Mutating a nanobody against a Lactobacillus BRCT domain-containing protein

The starting design is a nanobody that rests its CDR2 loop on a helix near the end of the target, a BRCT domain-containing protein from Lactobacillus, and lays CDR3 along a strand. All structures and changes in binding described here are predictions, and none has been measured.

Target sequence: MRRKDILKNLSFCITGKTFEKTQAEMAEVVISYGGKVRQNVSPNTDYLIRGIQVAKNIKGGLSESEKRAIRYEVPVMKYEELLDEIKNDKGKRLRELAKMRRKSNI

Starting nanobody: EVQLVESGGGLVQAGGSLRLSCVASGIKLIKSMMAWYRQPPGNERDWVATIYRRRTLNADSVKGRFTVSRDNAKNTLYLQMNSLEPEDTATYYCWDYQRPIWGQGTLVTVSS

Structure prediction before any mutation:
């Protein structure tokens, strides 16, 4: 499987950053595996990728992207979890879950 | 706040069946993408099955043996486990993809 096939046809948004990477750097990694990165979470977004978020309190701890992910029923994962799915599974589960979700939203 | 509480684990003989429950509070499971994971002793957490709306997806290792389902009135996720094998021994967790959040786990031990 080619590198650019792993996340092919998957749409991502990114919120936050990690200690090592900015949003732009995380987006570059997603694109290098064939994924699409969008600025805003929509019903067509397959995954929201979350960097490290330091919540001030439970009620006020969610970013606008995270609130949209809840509203549009978009799965959320940490950047490190995305990397694990790529490394250990070549993104197979991510593609299968996205397909299942798309069929359910019709 | 959001909580997930698993139950129904225990000791069962190989070939047996067990049903796990995950009761959710603070969220509506009908609007959530939910999964079961398991962690065998001394190993990493492995994906078992996912449910979203009316569709499910199972890991190959449990296909045909495990069924994930949801009772919306009770806000409870289930994992029906049939034809259990010793390799199914693990702590089982439910997972909400959208928060995200784990439950506390319930231990399943399958004896040979």

Numbering runs sequentially along each chain, with no antibody scheme. In CDR2, binder T50, Y52, R55 and L57 cover the target's helix from E96 to N105, while binder Y52 and R53 engage the target's loop residue E73. In CDR3, binder Y97 forms a backbone hydrogen bond with the target's strand at V76. Framework residues W47 and D60 meet target R93 and K92, respectively. All mutations are in the binder, and each mutant is built from and compared with the best design so far.

1. Problem: Is predicted binding better after T50E/L57V, or not? Solution: It is far worse, with no reliable pose. Both original CDR2 residues lean on target L97, and binder L57 also touches target E96. A charge beside that leucine may be costly, as may a shorter side chain, but the two effects cannot be separated here.

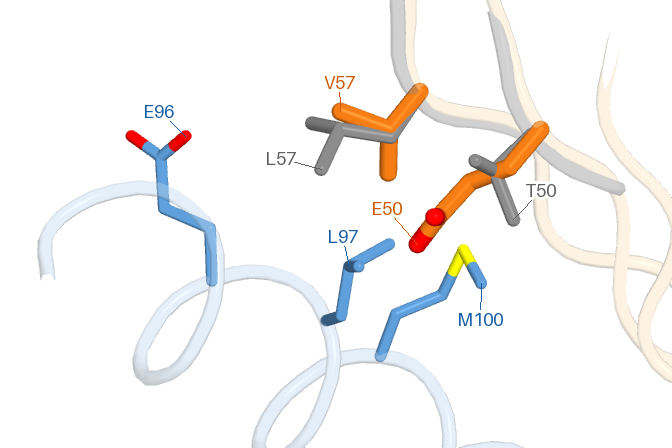
T50E/L57V overlaid on the earlier pose near target E96, L97 and M100, with old side chains gray, new ones orange and target residues blue. These views use one predicted model apiece and draw its polar contacts as dashes; the text counts only contacts that most of the models share.

2. Problem: With M33I/R55Y, is modelled binding tightened or loosened? Solution: Greatly loosened, by the look of it. In CDR1, isoleucine keeps methionine's contact with target P75 but loses R101. In CDR2, tyrosine keeps target M100 and S104 but loses K103. Binder T50 also leaves target L97, and binder Y52 loses its hydrogen bond to target N105, suggesting that the loop sits less snugly.

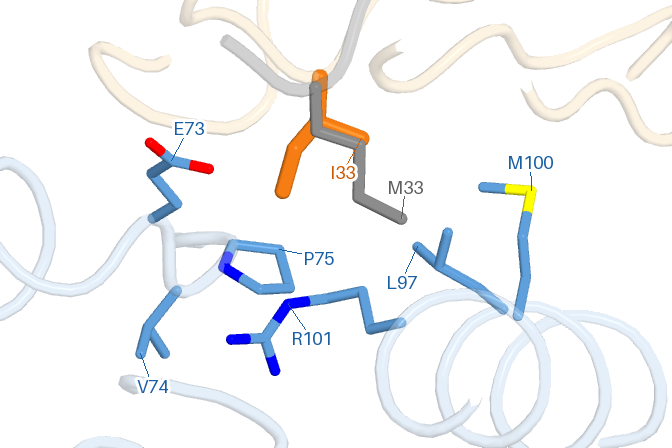
M33I beside target P75, L97 and R101.

3. Problem: R55N would impair predicted recognition of the target. True? Solution: Not true; recognition stays about steady. Arginine lies against target M100, K103 and S104. Asparagine gives up K103 but keeps M100 and hydrogen-bonds to S104, apparently an even trade. The starting design stays.

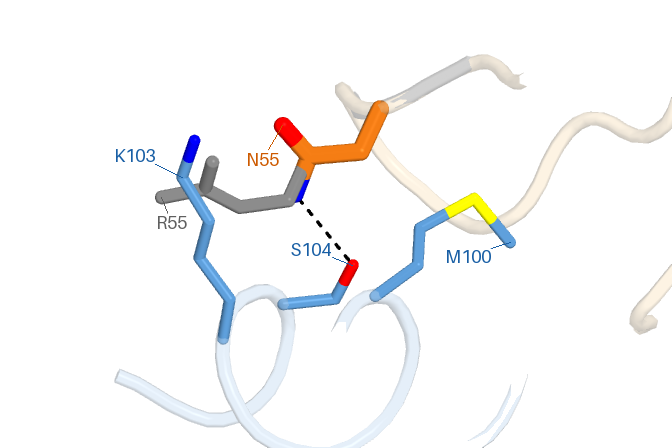
R55N beside target M100, K103 and S104.

4. Problem: Does Y52E weaken or strengthen the binder's predicted grip? Solution: It weakens it severely, leaving no dependable pose. The tyrosine hydrogen-bonds to target E73 and N105 and rests against R101 and S104. Glutamate removes the ring and brings a negative charge toward target E73, which probably repels it.

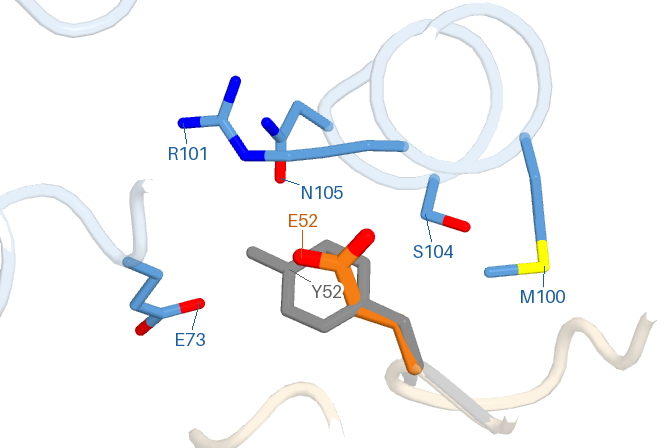
Y52E overlaid on the earlier pose near target E73, R101, S104 and N105.

5. Problem: Would you keep R55N/R99I or drop it? Solution: Either way; predicted binding hardly shifts. Binder N55 again hydrogen-bonds to target S104. In CDR3, isoleucine only grazes target I70, where arginine rested, but binder Q98 picks up that contact, perhaps compensating. Neither mutation is carried forward.

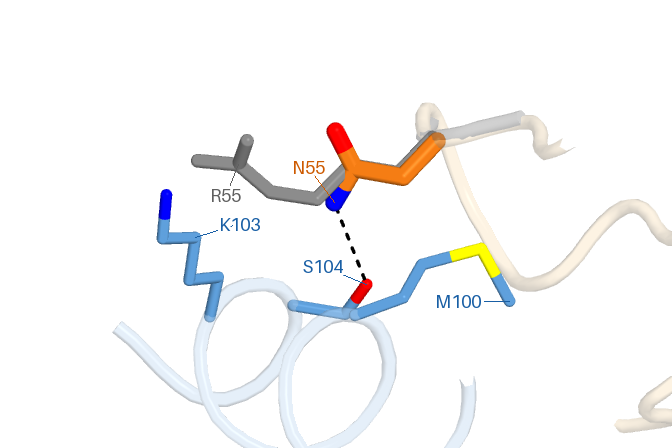
R55N with target M100, K103 and S104.

6. Problem: Is binding expected to improve after T50D/R55K/L57I/R99G? Solution: No, it is far worse, and no convincing pose emerges. Aspartate puts a charge by target L97, and glycine removes the side chain that meets target I70. The milder R55K and L57I also alter residues facing the helix, so no single cause stands out.

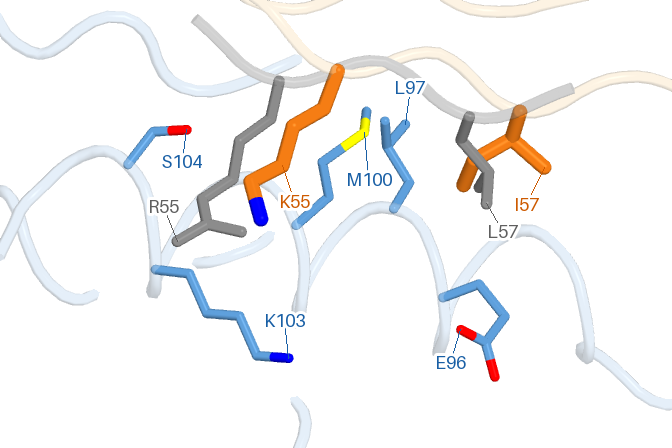
R55K and L57I near target E96, L97, M100, K103 and S104.

7. Problem: Does Y52H tighten or loosen modelled binding? Solution: It tightens it. Histidine keeps the hydrogen bond to target E73, gives up R101 and N105, and adds a backbone hydrogen bond with S104. Binder Q98 also gains contacts with target I70 and V74. The smaller ring may let the loops settle better while still donating a hydrogen bond to the acid. This becomes the best design so far.

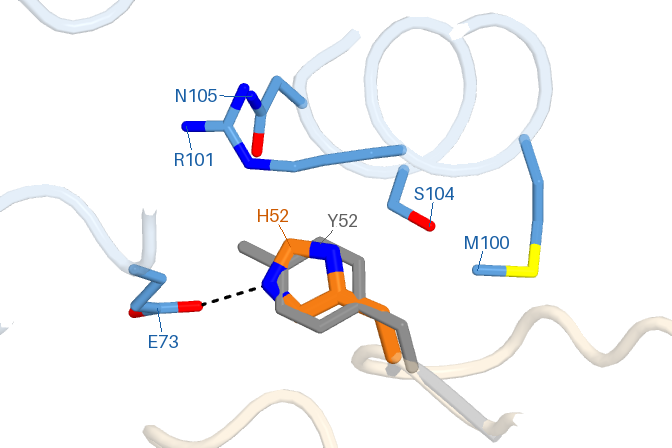
Y52H among target E73, R101, S104 and N105.

8. Problem: H52Y/R55N/Y97E/P100G would impair predicted recognition. True? Solution: Not true; it holds roughly level. Tyrosine regains target R101 and N105, and binder N55 hydrogen-bonds to target S104. Binder E97 keeps the backbone bond to target V76 and adds a salt bridge with R93, while glycine loses proline's contact with target R50. Gains and losses may cancel, and the Y52H design stays.

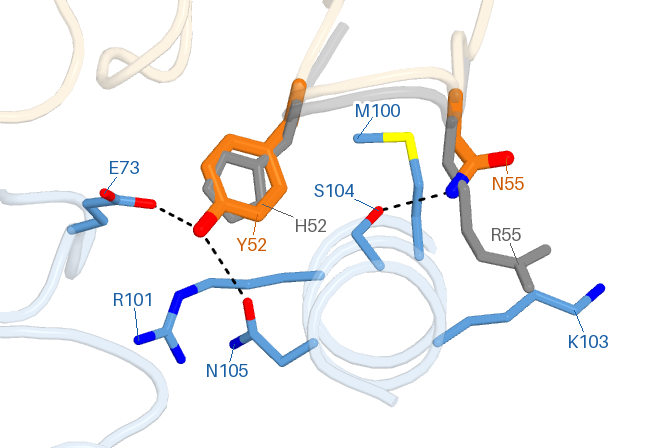
H52Y and R55N near target E73, M100, S104 and N105.

9. Problem: Does M33I/T50K/R53K/Q98S weaken or strengthen the computed grip? Solution: It weakens it drastically, with no trustworthy pose. Binder M33 and T50 both touch target L97, binder R53 pairs with target E73, and binder Q98 spans target I70, E73 and V74. A long, charged lysine may fit poorly at position 50, and serine has less reach than glutamine, but neither is tested alone.

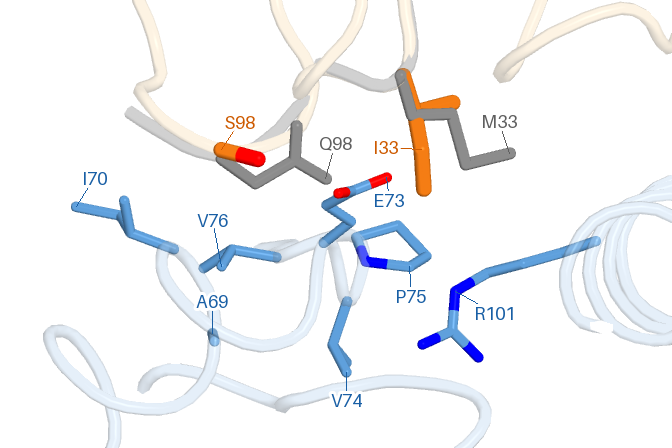
Q98S and M33I overlaid on the earlier pose near target I70, E73, V74 and P75.

10. Problem: Would you keep R55N/P100L or drop it? Solution: Keep it; predicted binding improves. Leucine trades proline's contact with target R50 for hydrophobic packing on target V76, and binder N55 and H52 both hydrogen-bond to target S104. Since R55N alone is neutral in the starting design, leucine may be the source, though the pair could work together. Both join the best design so far.

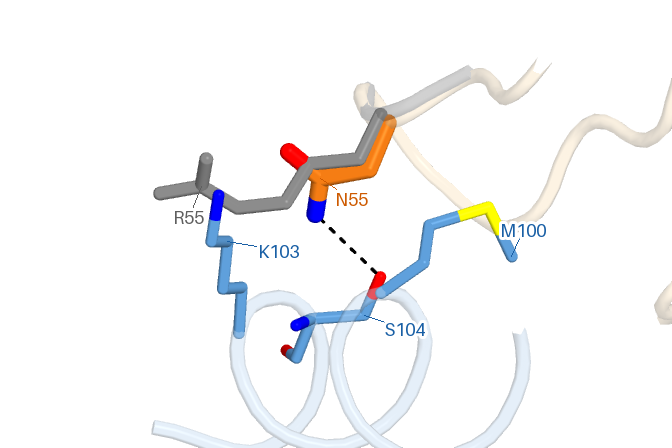
R55N next to target M100, K103 and S104.

11. Problem: Is predicted binding better after T50W/N55W/T56M/Y97V? Solution: It is much worse, and the pose becomes uncertain. Binder T50 sits against target L97 and M100, and binder N55 against target M100 and S104, so two tryptophans could crowd the helix. Binder T56 only brushes target M100, while binder Y97 lies on target P75; the part played by replacing them is unclear.

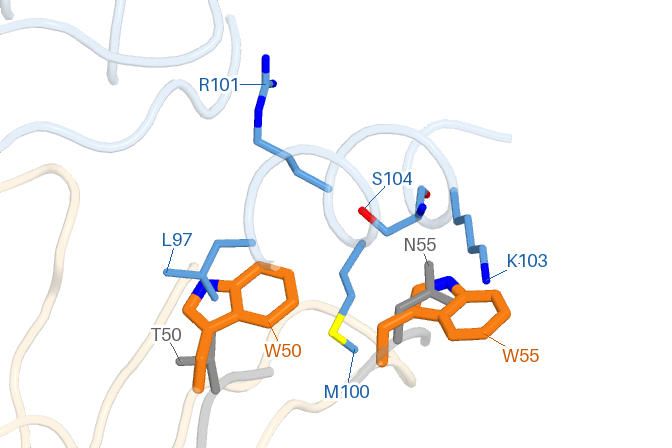
N55W and T50W near target L97, M100 and S104.

12. Problem: With K31R/Y97E/Q98I/L100R, is modelled binding tightened or loosened? Solution: Tightened, it appears. In CDR1, arginine forms a salt bridge with target E73, which lysine hardly reached. Binder E97 trades target P75 for a salt bridge with R93. Binder I98 rests on target I70 and E73, giving up glutamine's hydrogen bonds. Binder R100 pairs with target E81 and hydrogen-bonds to the V76 backbone, despite the nearby positive charges of target R50 and K78. Better charge matching is plausible, but no mutation is isolated. All four enter the best design so far.

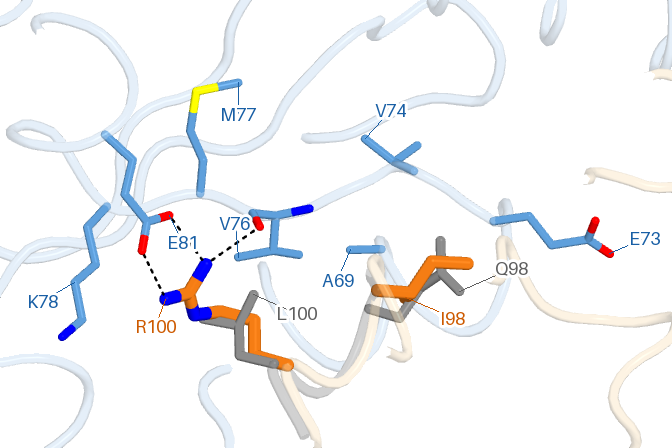
Q98I and L100R beside target E73, V76, K78 and E81.

13. Problem: L57V/E97S would impair predicted recognition. True? Solution: Not true; little changes. Valine keeps target L97 and swaps E96 for M100. Serine loses the salt bridge to target R93 but retains the backbone bond to V76, so that bridge seems dispensable. Neither mutation is adopted.

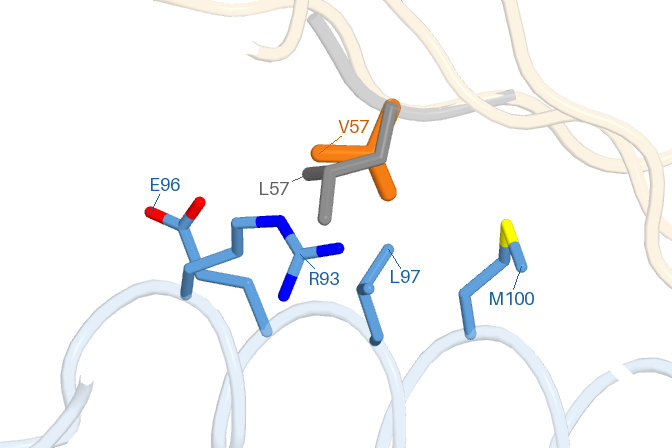
L57V beside target E96, L97 and M100.

14. Problem: Does R31K/N55H/E97K/R100K weaken or strengthen the expected grip? Solution: It weakens it sharply, and no pose is credible. Lysines replace the arginines that pair with target E73 and E81, and histidine replaces a hydrogen-bond partner of target S104. E97K also turns attraction to target R93 into likely repulsion, a plausible but unproven cause.

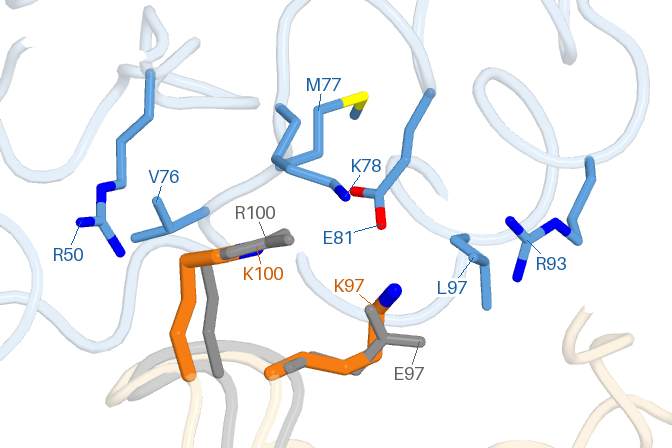
R100K and E97K near target V76, K78, E81 and R93.

15. Problem: Would you keep H52P/L57V or drop it? Solution: Drop it; predicted binding suffers badly, with no settled pose. Proline cannot make histidine's side-chain hydrogen bonds to target E73 and S104, and it may distort CDR2. L57V, facing target L97, is tolerated in mutant 13, so proline is the likelier cause.

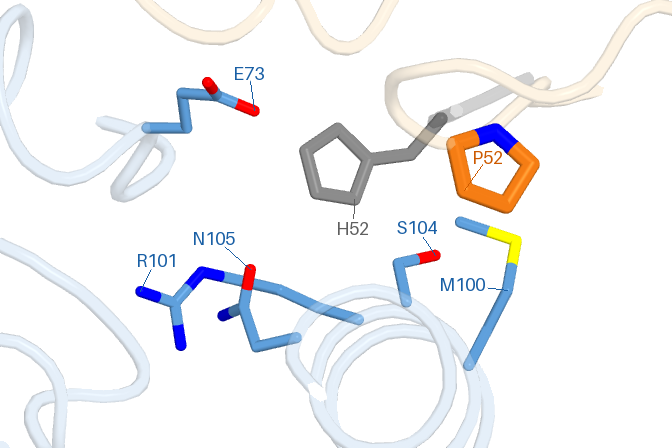
H52P overlaid on the earlier pose near target E73, S104 and N105.

16. Problem: Is computed binding better after E97T/R100L, or not? Solution: Not better; essentially unchanged. The salt bridges to target R93 and E81 vanish, but threonine keeps the backbone bond to target V76 and touches P75, while leucine rests on V76. Nonpolar contact, and relief from the like charges of target R50 and K78, may compensate. Binder E97 and R100 stay.

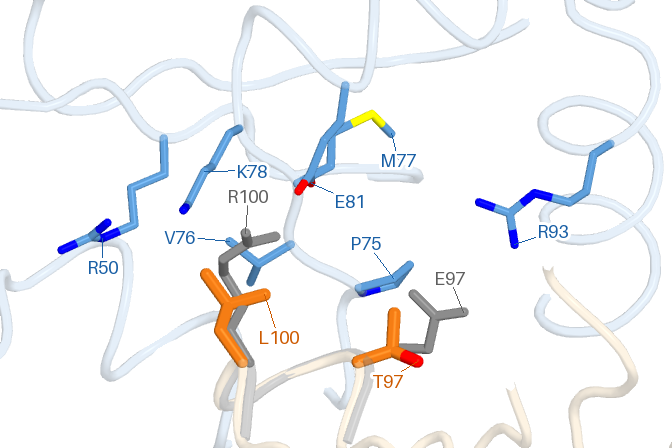
E97T/R100L beside target P75, V76, E81 and R93.

17. Problem: Does N55H/T56Q tighten or loosen predicted binding? Solution: Seemingly neither. Histidine preserves asparagine's contact with target M100 and its hydrogen bond to S104, and adds K103, though binder H52 loses its backbone bond to target S104. Glutamine, like threonine, just skims target M100. The pair is not carried forward.

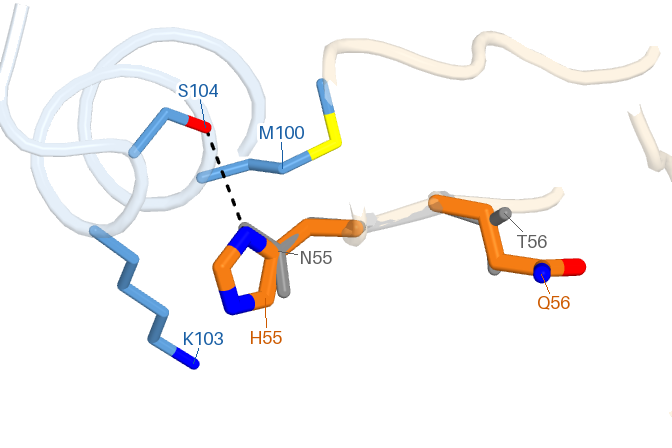
N55H/T56Q beside target M100, K103 and S104.

18. Problem: T50E/R99E would impair predicted recognition. True? Solution: True, recognition is impaired. Binder E50 keeps target L97 and gains M100 and a salt bridge with R101, but binder E99 loses target I70. The salt bridge from binder R31 to target E73 and the backbone bond from binder E97 to target V76 also disappear. The new bridge apparently cannot offset these losses, and either mutation could be responsible.

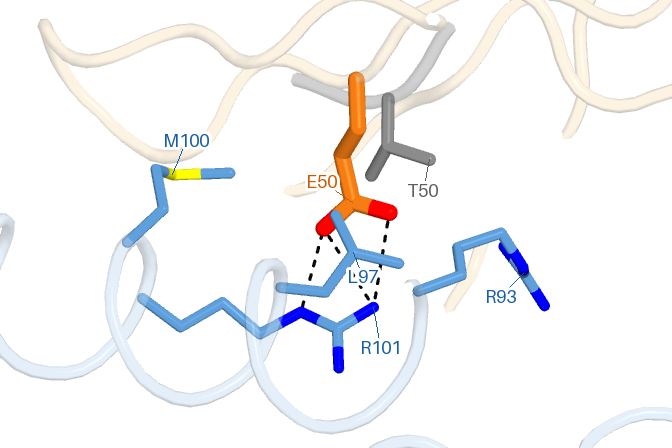
T50E beside target L97, M100 and R101.

The best design overall is mutant 12, predicted to bind far better than the start and with a confidently modelled interface. It carries K31R/Y52H/R55N/Y97E/Q98I/P100R.

Final nanobody: EVQLVESGGGLVQAGGSLRLSCVASGIKLIRSMMAWYRQPPGNERDWVATIHRRNTLNADSVKGRFTVSRDNAKNTLYLQMNSLEPEDTATYYCWDEIRRIWGQGTLVTVSS

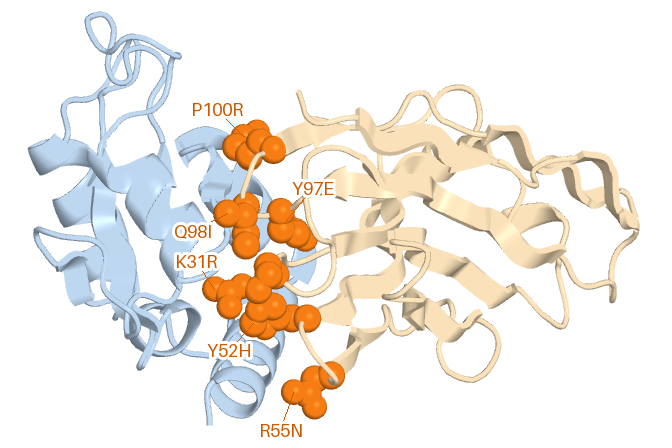
The final complex, with the target pale blue, the binder pale orange and side chains that differ from the start as orange spheres.

The predictions favor a binder that surrounds target E73 with hydrogen-bond donors and positive charges: histidine at position 52 and arginines at 31 and 53. Against the helix, they favor methionine at 33, threonine at 50 and leucine or valine at 57, all meeting target L97, plus a polar residue such as asparagine or histidine at 55 for target S104.

Along the target's strand, the backbone bond from binder position 97 to target V76 seems more important than the side chain, since glutamate, serine and threonine all serve. Binder position 100 suits leucine on target V76 or arginine reaching target E81, and the favored design covers target I70 with binder I98 and R99.

The predictions argue against glutamate or proline at binder position 52. Charged or bulky residues at 50, isoleucine at 33 and lysine at 97 appear only in poorer mutants, though always alongside other mutations, so those warnings are less certain.